# Side-chain swaps in a minibinder against a Cellulophaga DUF3887 protein

The target was a DUF3887 domain-containing protein from Cellulophaga: MKNKFFLISICFLFTTANFSQSKKEVETYLNTLFQILEEKKTEEFYASLYPKLKEQIPVAQVNSFLGELHSNPNFKTEIKNFKTLAIGELVSDTDNAYTLVDYVSETHIEFTEEATQELIAKGTRHFKKLYGERYTYDADKKLIVTSKDFKILMVYEDQQWSHIPGVLKLRPFLNYWINDEIITRLFAEE

The starting minibinder was: PSSNAYLVIFLSEAIPYILSFGATEEDVDKLIKFLEELKKSSDEELSEAIDEILEELRDYKEFISS

Computed backbone of the complex, before any changes:
Amino acid sequence: MKNKFFLISICFLFTTANFSQSKKEVETYLNTLFQILEEKKTEEFYASLYPKLKEQIPVAQVNSFLGELHSNPNFKTEIKNFKTLAIGELVSDTDNAYTLVDYVSETHIEFTEEATQELIAKGTRHFKKLYGERYTYDADKKLIVTSKDFKILMVYEDQQWSHIPGVLKLRPFLNYWINDEIITRLFAEE
Amino acid sequence: PSSNAYLVIFLSEAIPYILSFGATEEDVDKLIKFLEELKKSSDEELSEAIDEILEELRDYKEFISS
Repeated sequence: MKNKFFLISICFLFTTANFSQSKKEVETYLNTLFQILEEKKTEEFYASLYPKLKEQIPVAQVNSFLGELHSNPNFKTEIKNFKTLAIGELVSDTDNAYTLVDYVSETHIEFTEEATQELIAKGTRHFKKLYGERYTYDADKKLIVTSKDFKILMVYEDQQWSHIPGVLKLRPFLNYWINDEIITRLFAEE
Repeated sequence: PSSNAYLVIFLSEAIPYILSFGATEEDVDKLIKFLEELKKSSDEELSEAIDEILEELRDYKEFISS
């Protein structure tokens, strides 16, 4: 009796420790991902994607859109203030693990001296329409701040973490890569 | 599922990132043109997803045009 109760307690502690270690690994990955996004490291962002997703996305087209973008002289932009909102329950099988992550980031848009008052008026109208209460404008700084929530799927396969952005829209297609039972557990609603 | 479906969904989540570069009218026109061509070979569900992206890009273009 006493030895069996002690063994049950040890197994519970190991399970808790494994979850805590996996959560730490996810947090570490997210900090790296947020740095990649903030620093606009397009090649590193592409490399961080789930390998099976990358096989479906032509790398040349992605690099054409992201690597050749020009800076509009009328404003300076930054993505910053990333915050993890939630790391979901880890769903696993023998070799693989999955969790949904919610995070938020801010986009800061500062109008330069090149910007006309007409452009600023159009910009404030545009971002207020899109972001509603998640939009602010500081007229003294000519600064728009918006925020947006994101949901991604963290994937541990082949002894490495990667991620799938846009996972809510990709949900109907996830079963081509991930077991249906795992998808159901990930998106279970209570 | 076609590679185009995955590309469209990826772009729909990447639009805020793309626009954070301070995309010019030329950059946006290039994306709009690409998506309009892609729509021609897309089923109804993918076409609707493309239209959502196009609306966002056209609204942004209106903002940056003087």

All structures and effects on binding were computed predictions, not measurements.

## Step 1: p.Leu7Met/p.Phe10Ile/p.Thr24Leu

In the binder's first helix, Leu7 grazed target Ile57 and Gln61, while Phe10 sat among target Phe45, Leu49, Ile57, Val62 and Pro165. Binder loop residue Thr24 leaned on target His70. Relative to the start, the three swaps seemed to leave predicted complex formation unaffected, so the start remained the working design.

Met7 reached target Gln61, Ile10 traded target Phe45, Leu49 and Val62 for Leu53, and Leu24 lay along target His70 to Asn72. Gains and losses may have cancelled.

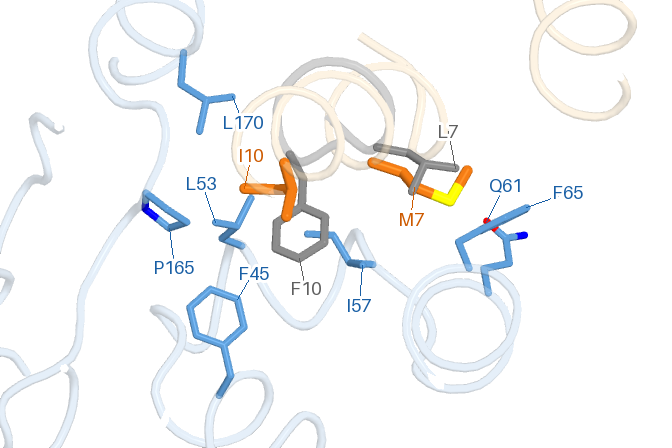
The p.Phe10Ile/p.Leu7Met swaps near target Phe45, Ile57 and Gln61, with old side chains gray, new ones orange and target residues blue. Throughout, dashed lines are the polar contacts of just the one model drawn; the description keeps to bonds found in a majority of the models.

## Step 2: p.Phe10Met/p.Leu31Val/p.Phe63His

Binder Phe10 occupied its hydrophobic patch, Leu31 in helix 2 touched target Phe65, and Phe63 in helix 3 nestled among target Phe75, Phe111, Leu119 and Phe127. I judged this set a predicted loser for binding, and it was dropped.

The variant could not be placed reliably, leaving no contacts to interpret. A polar histidine plausibly suited that greasy pocket poorly, but it was never tested alone.

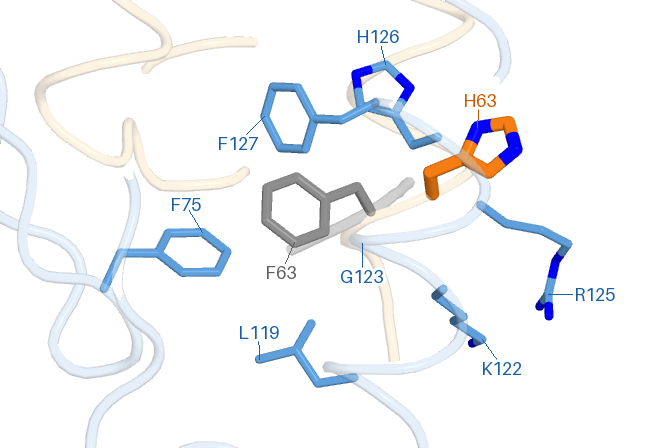
The p.Phe63His swap beside target Phe75, Leu119 and Phe127.

## Step 3: p.Leu7Ala/p.Ile9Tyr/p.Ile18Val

Along binder helix 1, Leu7 was peripheral, Ile9 met target Lys169, Leu170 and Phe173, and Ile18 met target Leu66 and Leu69. In this variant the modelled interaction was preserved, and the working design stood.

Ala7 had no steady partner, Tyr9 kept the isoleucine's neighbours, and Val18 retained only target Leu69. These positions apparently tolerated some change in size.

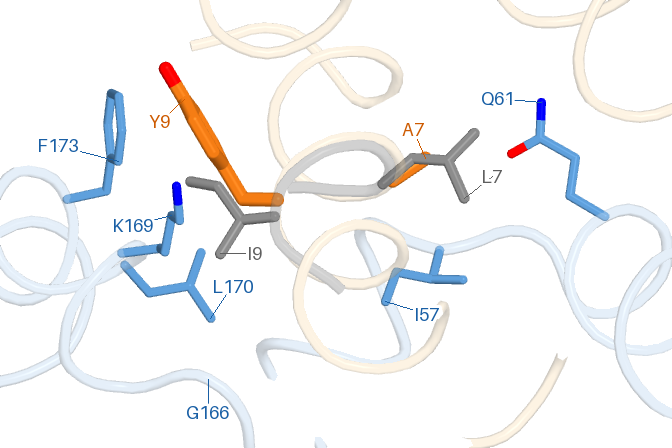
The p.Ile9Tyr/p.Leu7Ala swaps near target Ile57, Lys169 and Phe173.

## Step 4: p.Ser20Asp

Binder Ser20, late in helix 1, made backbone hydrogen bonds to target Lys40 and Thr77 and touched Ile79. With aspartate there, the complex was expected to be more stable, and this became the working design.

Asp20 rested against target Thr107 and hydrogen-bonded to Tyr131, while binder Glu13 gained a salt bridge to target Lys169. A carboxylate readily accepts a hydrogen bond from a hydroxyl, which probably helped, perhaps along with a shift of the helix.

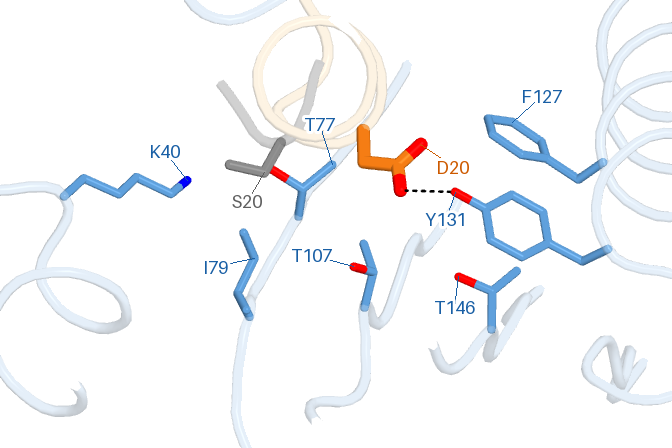
The p.Ser20Asp swap among target Lys40, Thr107 and Tyr131.

## Step 5: p.Glu13Asp/p.Tyr60Phe/p.Ser66Tyr

Binder Glu13 paired with target Lys169, Tyr60 in helix 3 brushed target Phe75 and His126, and terminal Ser66 skirted target Glu118. Introducing these swaps lowered the predicted affinity, so they were discarded.

Asp13 hydrogen-bonded to the backbone of target Gly166 but lost the salt bridge. Phe60 stayed marginal, and Tyr66 hydrogen-bonded to target Glu118. The shorter reach of aspartate was one possible cause.

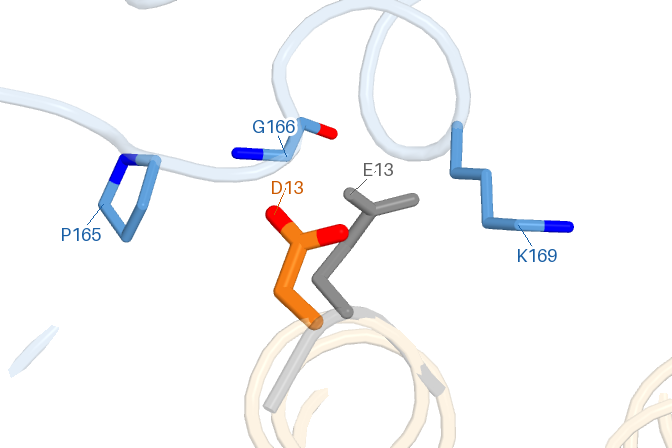
The p.Glu13Asp swap beside target Pro165, Gly166 and Lys169.

## Step 6: p.Asp20Ser/p.Asp27Ser

Binder Asp20 held target Tyr131, while Asp27 in helix 2 hydrogen-bonded to both backbone and side chain of target His70. Relative to the working design, the serines seemed to disfavor complex formation in the prediction and were not kept.

Ser20 returned to target Thr77 and Ile79, Ser27 let go of target His70, and binder Glu13 lost its salt bridge. Serine was probably too short to replace the carboxylates, though the swaps' contributions could not be separated.

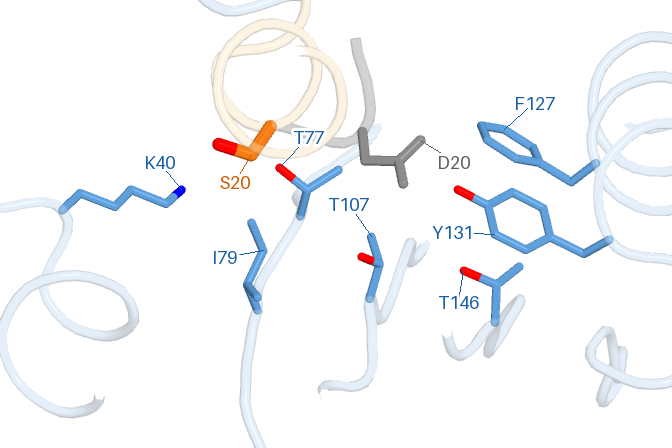
The p.Asp20Ser swap near target Thr77, Ile79 and Tyr131.

## Step 7: p.Tyr6Trp/p.Ser12Tyr/p.Asp59Ser

Early in binder helix 1, Tyr6 lay against target Gln56, Leu170, Phe173 and Trp177, and Ser12 hydrogen-bonded to target Lys169. Binder Asp59 hardly reached target His126. I counted this trio a loser for predicted binding, and it was set aside.

Trp6 exchanged target Leu170 for Leu53 and Tyr176, Tyr12 touched Lys169 without the hydrogen bond, and Ser59 bonded to His126. Binder Phe10 left target Pro165, suggesting that the added bulk nudged the helix.

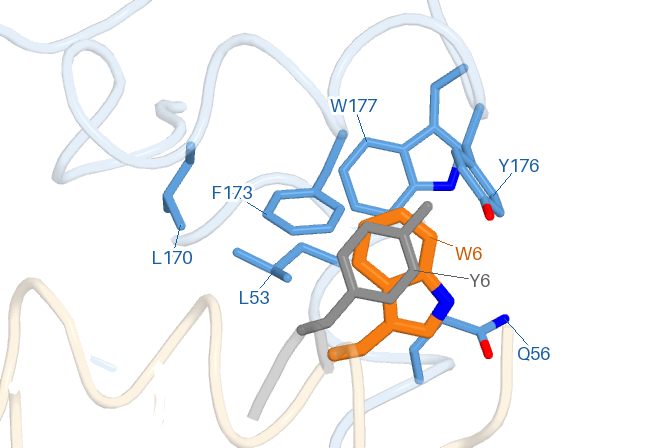
The p.Tyr6Trp swap among target Phe173, Tyr176 and Trp177.

## Step 8: p.Ser3Ile/p.Tyr60Leu

Ser3, in the binder's opening loop, hydrogen-bonded to target Gln56, and Tyr60 skimmed target Phe75 and His126. In this variant the computed interaction was greatly weakened, and neither swap survived.

Ile3 met Gln56 without a hydrogen bond, Leu60 only grazed His126, and binder Ser12 and Ile18 lost contacts. Both swaps removed hydroxyls, but the local changes did not readily explain so large a drop.

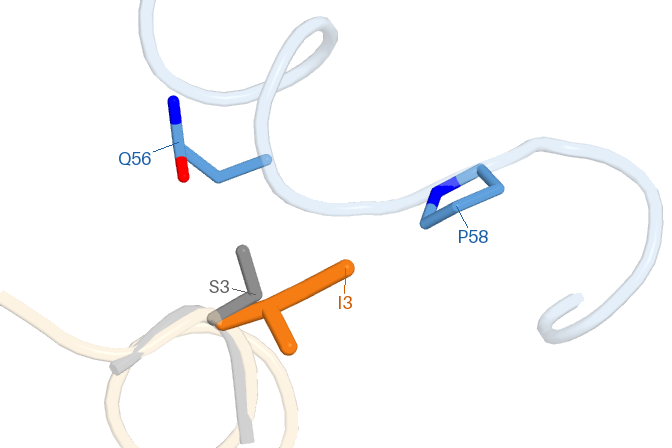
The p.Ser3Ile swap beside target Gln56 and Pro58.

## Step 9: p.Ile64Val

Binder Ile64, at the end of helix 3, rested on target Phe75. With valine, the complex was predicted to be about as stable as before, and the working design stayed.

Val64 met the same ring, so the extra carbon of isoleucine looked dispensable.

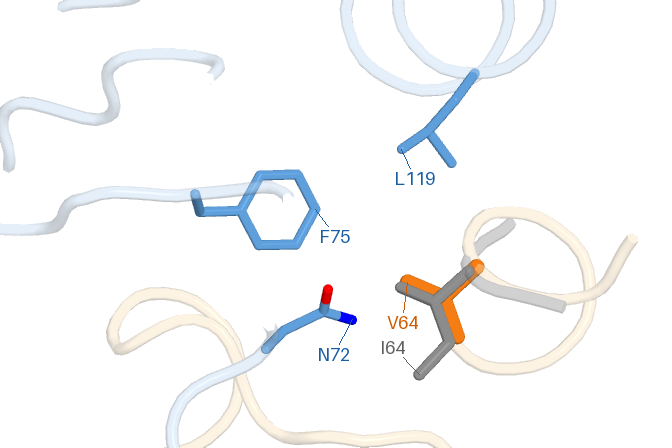
The p.Ile64Val swap beside target Asn72, Phe75 and Leu119.

## Step 10: p.Tyr17Ile/p.Ile64Val

Binder Tyr17 in helix 1 touched target Ile79, and Ile64 still met target Phe75. Introducing both swaps roughly maintained the predicted affinity, and neither was adopted.

Val64 behaved as before, while Ile17 only brushed target Leu37 and Phe45. Binder Asp20 lost target Tyr131 but picked up Thr77 and Ile79, so that particular hydrogen bond appeared replaceable.

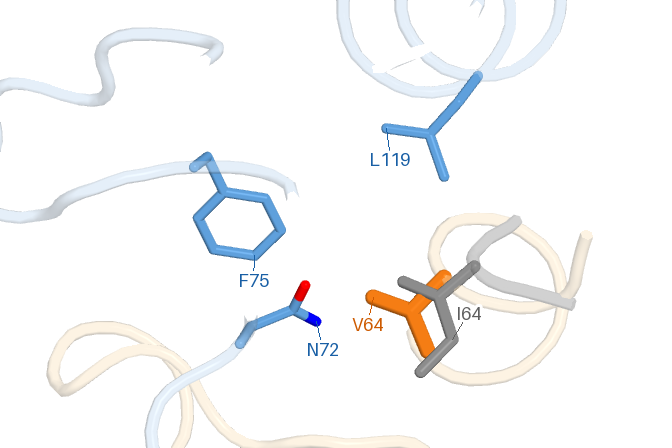
The p.Ile64Val swap with target Phe75 and Leu119.

## Step 11: p.Tyr6Phe/p.Asp20Ser

Binder Tyr6 sat against target Phe173 and Trp177, and Asp20 against target Thr107 and Tyr131. Compared with the working design, this pair seemed to disfavor modelled complex formation and was dropped.

Phe6 kept the tyrosine's partners and added target Tyr176. Ser20 lost the Tyr131 bond, and binder Glu13 again lost its salt bridge. Given step 4, removing the aspartate was the likelier cause.

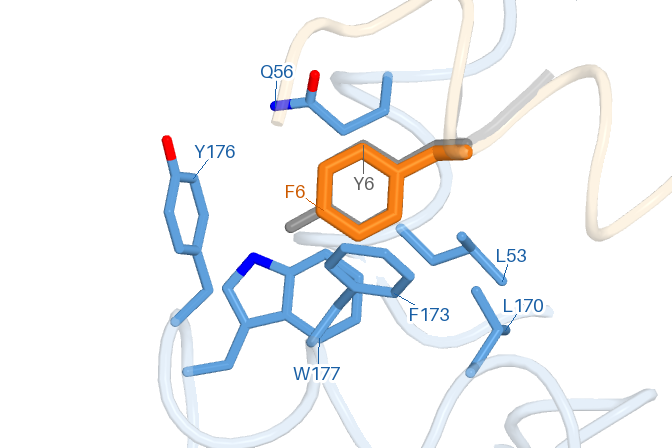
The p.Tyr6Phe swap among target Gln56, Phe173 and Trp177.

## Step 12: p.Tyr6Pro/p.Ala23Ile

Binder Tyr6 covered target Gln56, Leu170, Phe173 and Trp177, while loop residue Ala23 scarcely met target His70 and Asn72. I called this pair a predicted winner for binding, and it became the working design.

Pro6 kept only Gln56 and Trp177, Ile23 made a backbone hydrogen bond to Asn72, and binder Glu13 reached target Pro165. Proline often suits the start of a helix, and its compact ring may have let this one settle differently, although either swap could have carried the gain.

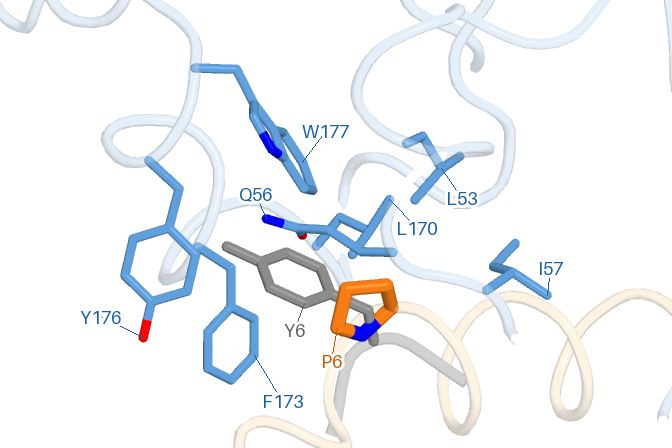
The p.Tyr6Pro swap near target Gln56, Leu170 and Trp177.

## Step 13: p.Tyr17Phe/p.Thr24Asp/p.Leu31Gln

Binder Tyr17 now hydrogen-bonded to the backbone of target Leu37 and touched Ile79. Binder Thr24 paired backbones with target His70, and Leu31 met target Phe65. In this variant the predicted interaction was strengthened, and all three swaps were carried forward.

Phe17 lay among target Leu37, Lys40, Thr42, Phe45 and Ile79. Asp24 kept the backbone bond, and Gln31 left Phe65, which binder Phe10 now reached. Shedding the hydroxyl perhaps let the ring seat better among nonpolar groups, but no variant isolated that swap.

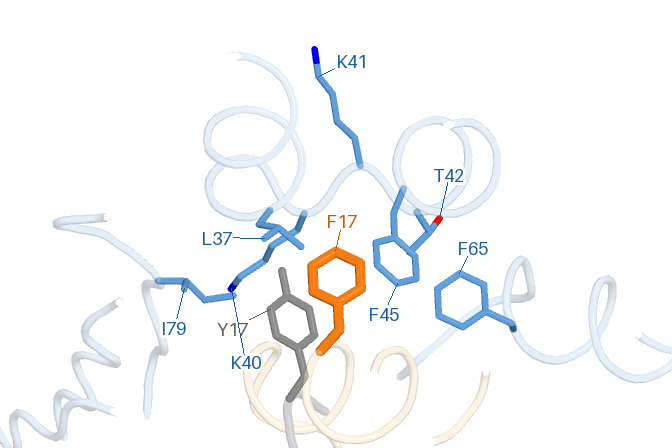
The p.Tyr17Phe swap among target Leu37, Phe45 and Ile79.

## Step 14: p.Pro1Met/p.Ile15Val

Neither the binder's terminal Pro1 nor Ile15 in helix 1 had a steady target partner. With both swapped, the complex was expected to be less stable, so the working design held.

Met1 remained free, and Val15 touched target Phe65 while binder Phe10 moved from that ring to target Val62. The contacts offered no clear explanation.

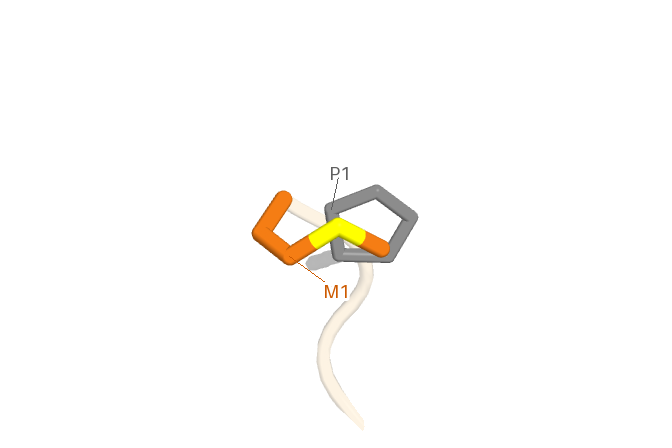
The p.Pro1Met swap, with no target residue near enough to draw.

## Step 15: p.Phe21Met

Binder Phe21 closed helix 1 against target Lys40, Thr42 and Leu69. Introducing methionine kept the predicted affinity about level, and phenylalanine stayed.

Met21 retained those neighbours and added a backbone hydrogen bond to target Thr77, suggesting that hydrophobic bulk mattered more than aromaticity here.

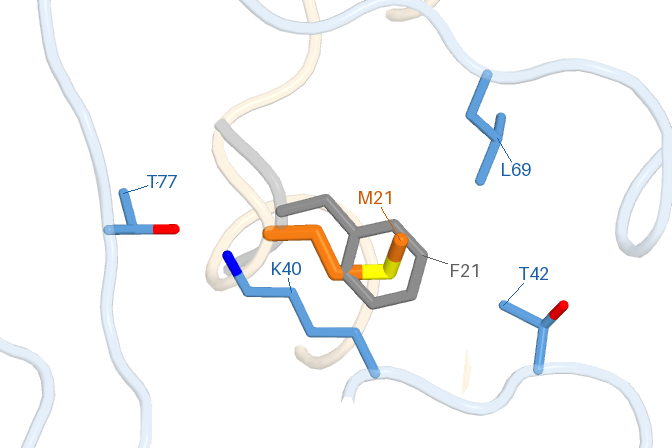
The p.Phe21Met swap beside target Lys40, Thr42, Leu69 and Thr77.

## The final design and what the target favored

The best design came from step 13, carried p.Tyr6Pro/p.Tyr17Phe/p.Ser20Asp/p.Ala23Ile/p.Thr24Asp/p.Leu31Gln, and was predicted to bind far better than the start: PSSNAPLVIFLSEAIPFILDFGIDEEDVDKQIKFLEELKKSSDEELSEAIDEILEELRDYKEFISS

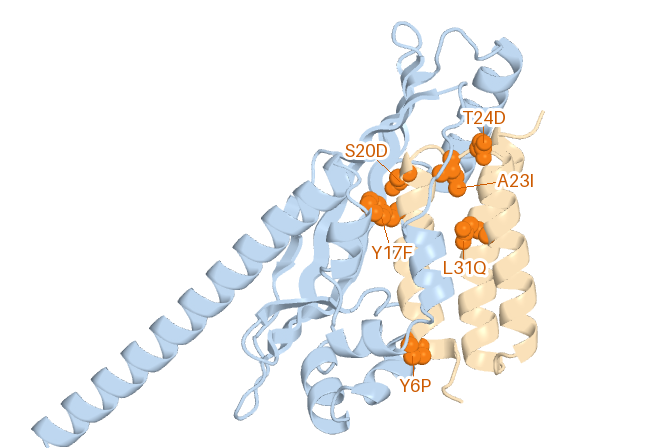
The final complex, with the target pale blue, the binder pale orange and the changed side chains as orange spheres.

The predictions favored a hydrophobic face on binder helix 1: Phe10 against target Tyr46, Leu49, Ile57 and Phe65, Phe17 against target Leu37 and Phe45, and phenylalanine or methionine at 21. On helix 3, Phe63 filled the pocket lined by target Phe75, Phe111 and Phe127, with isoleucine or valine serving at 64.

Among polar binder residues, aspartate over serine at 20 was the clearest preference, ending up hydrogen-bonded to target Thr107. Asp27 and the backbone of binder Gly22 and Asp24 held the target's His70 to Asn72 loop. Position 6 needed no aromatic ring, at least when proline came with Ile23.

The predictions disfavored variants that shortened binder Glu13, removed Asp27, enlarged positions 6 and 12, put histidine at 63 or changed Pro1 and Ile15, and most strongly the one replacing Ser3 and Tyr60 with aliphatic residues. Each of those cautions rested on combined swaps.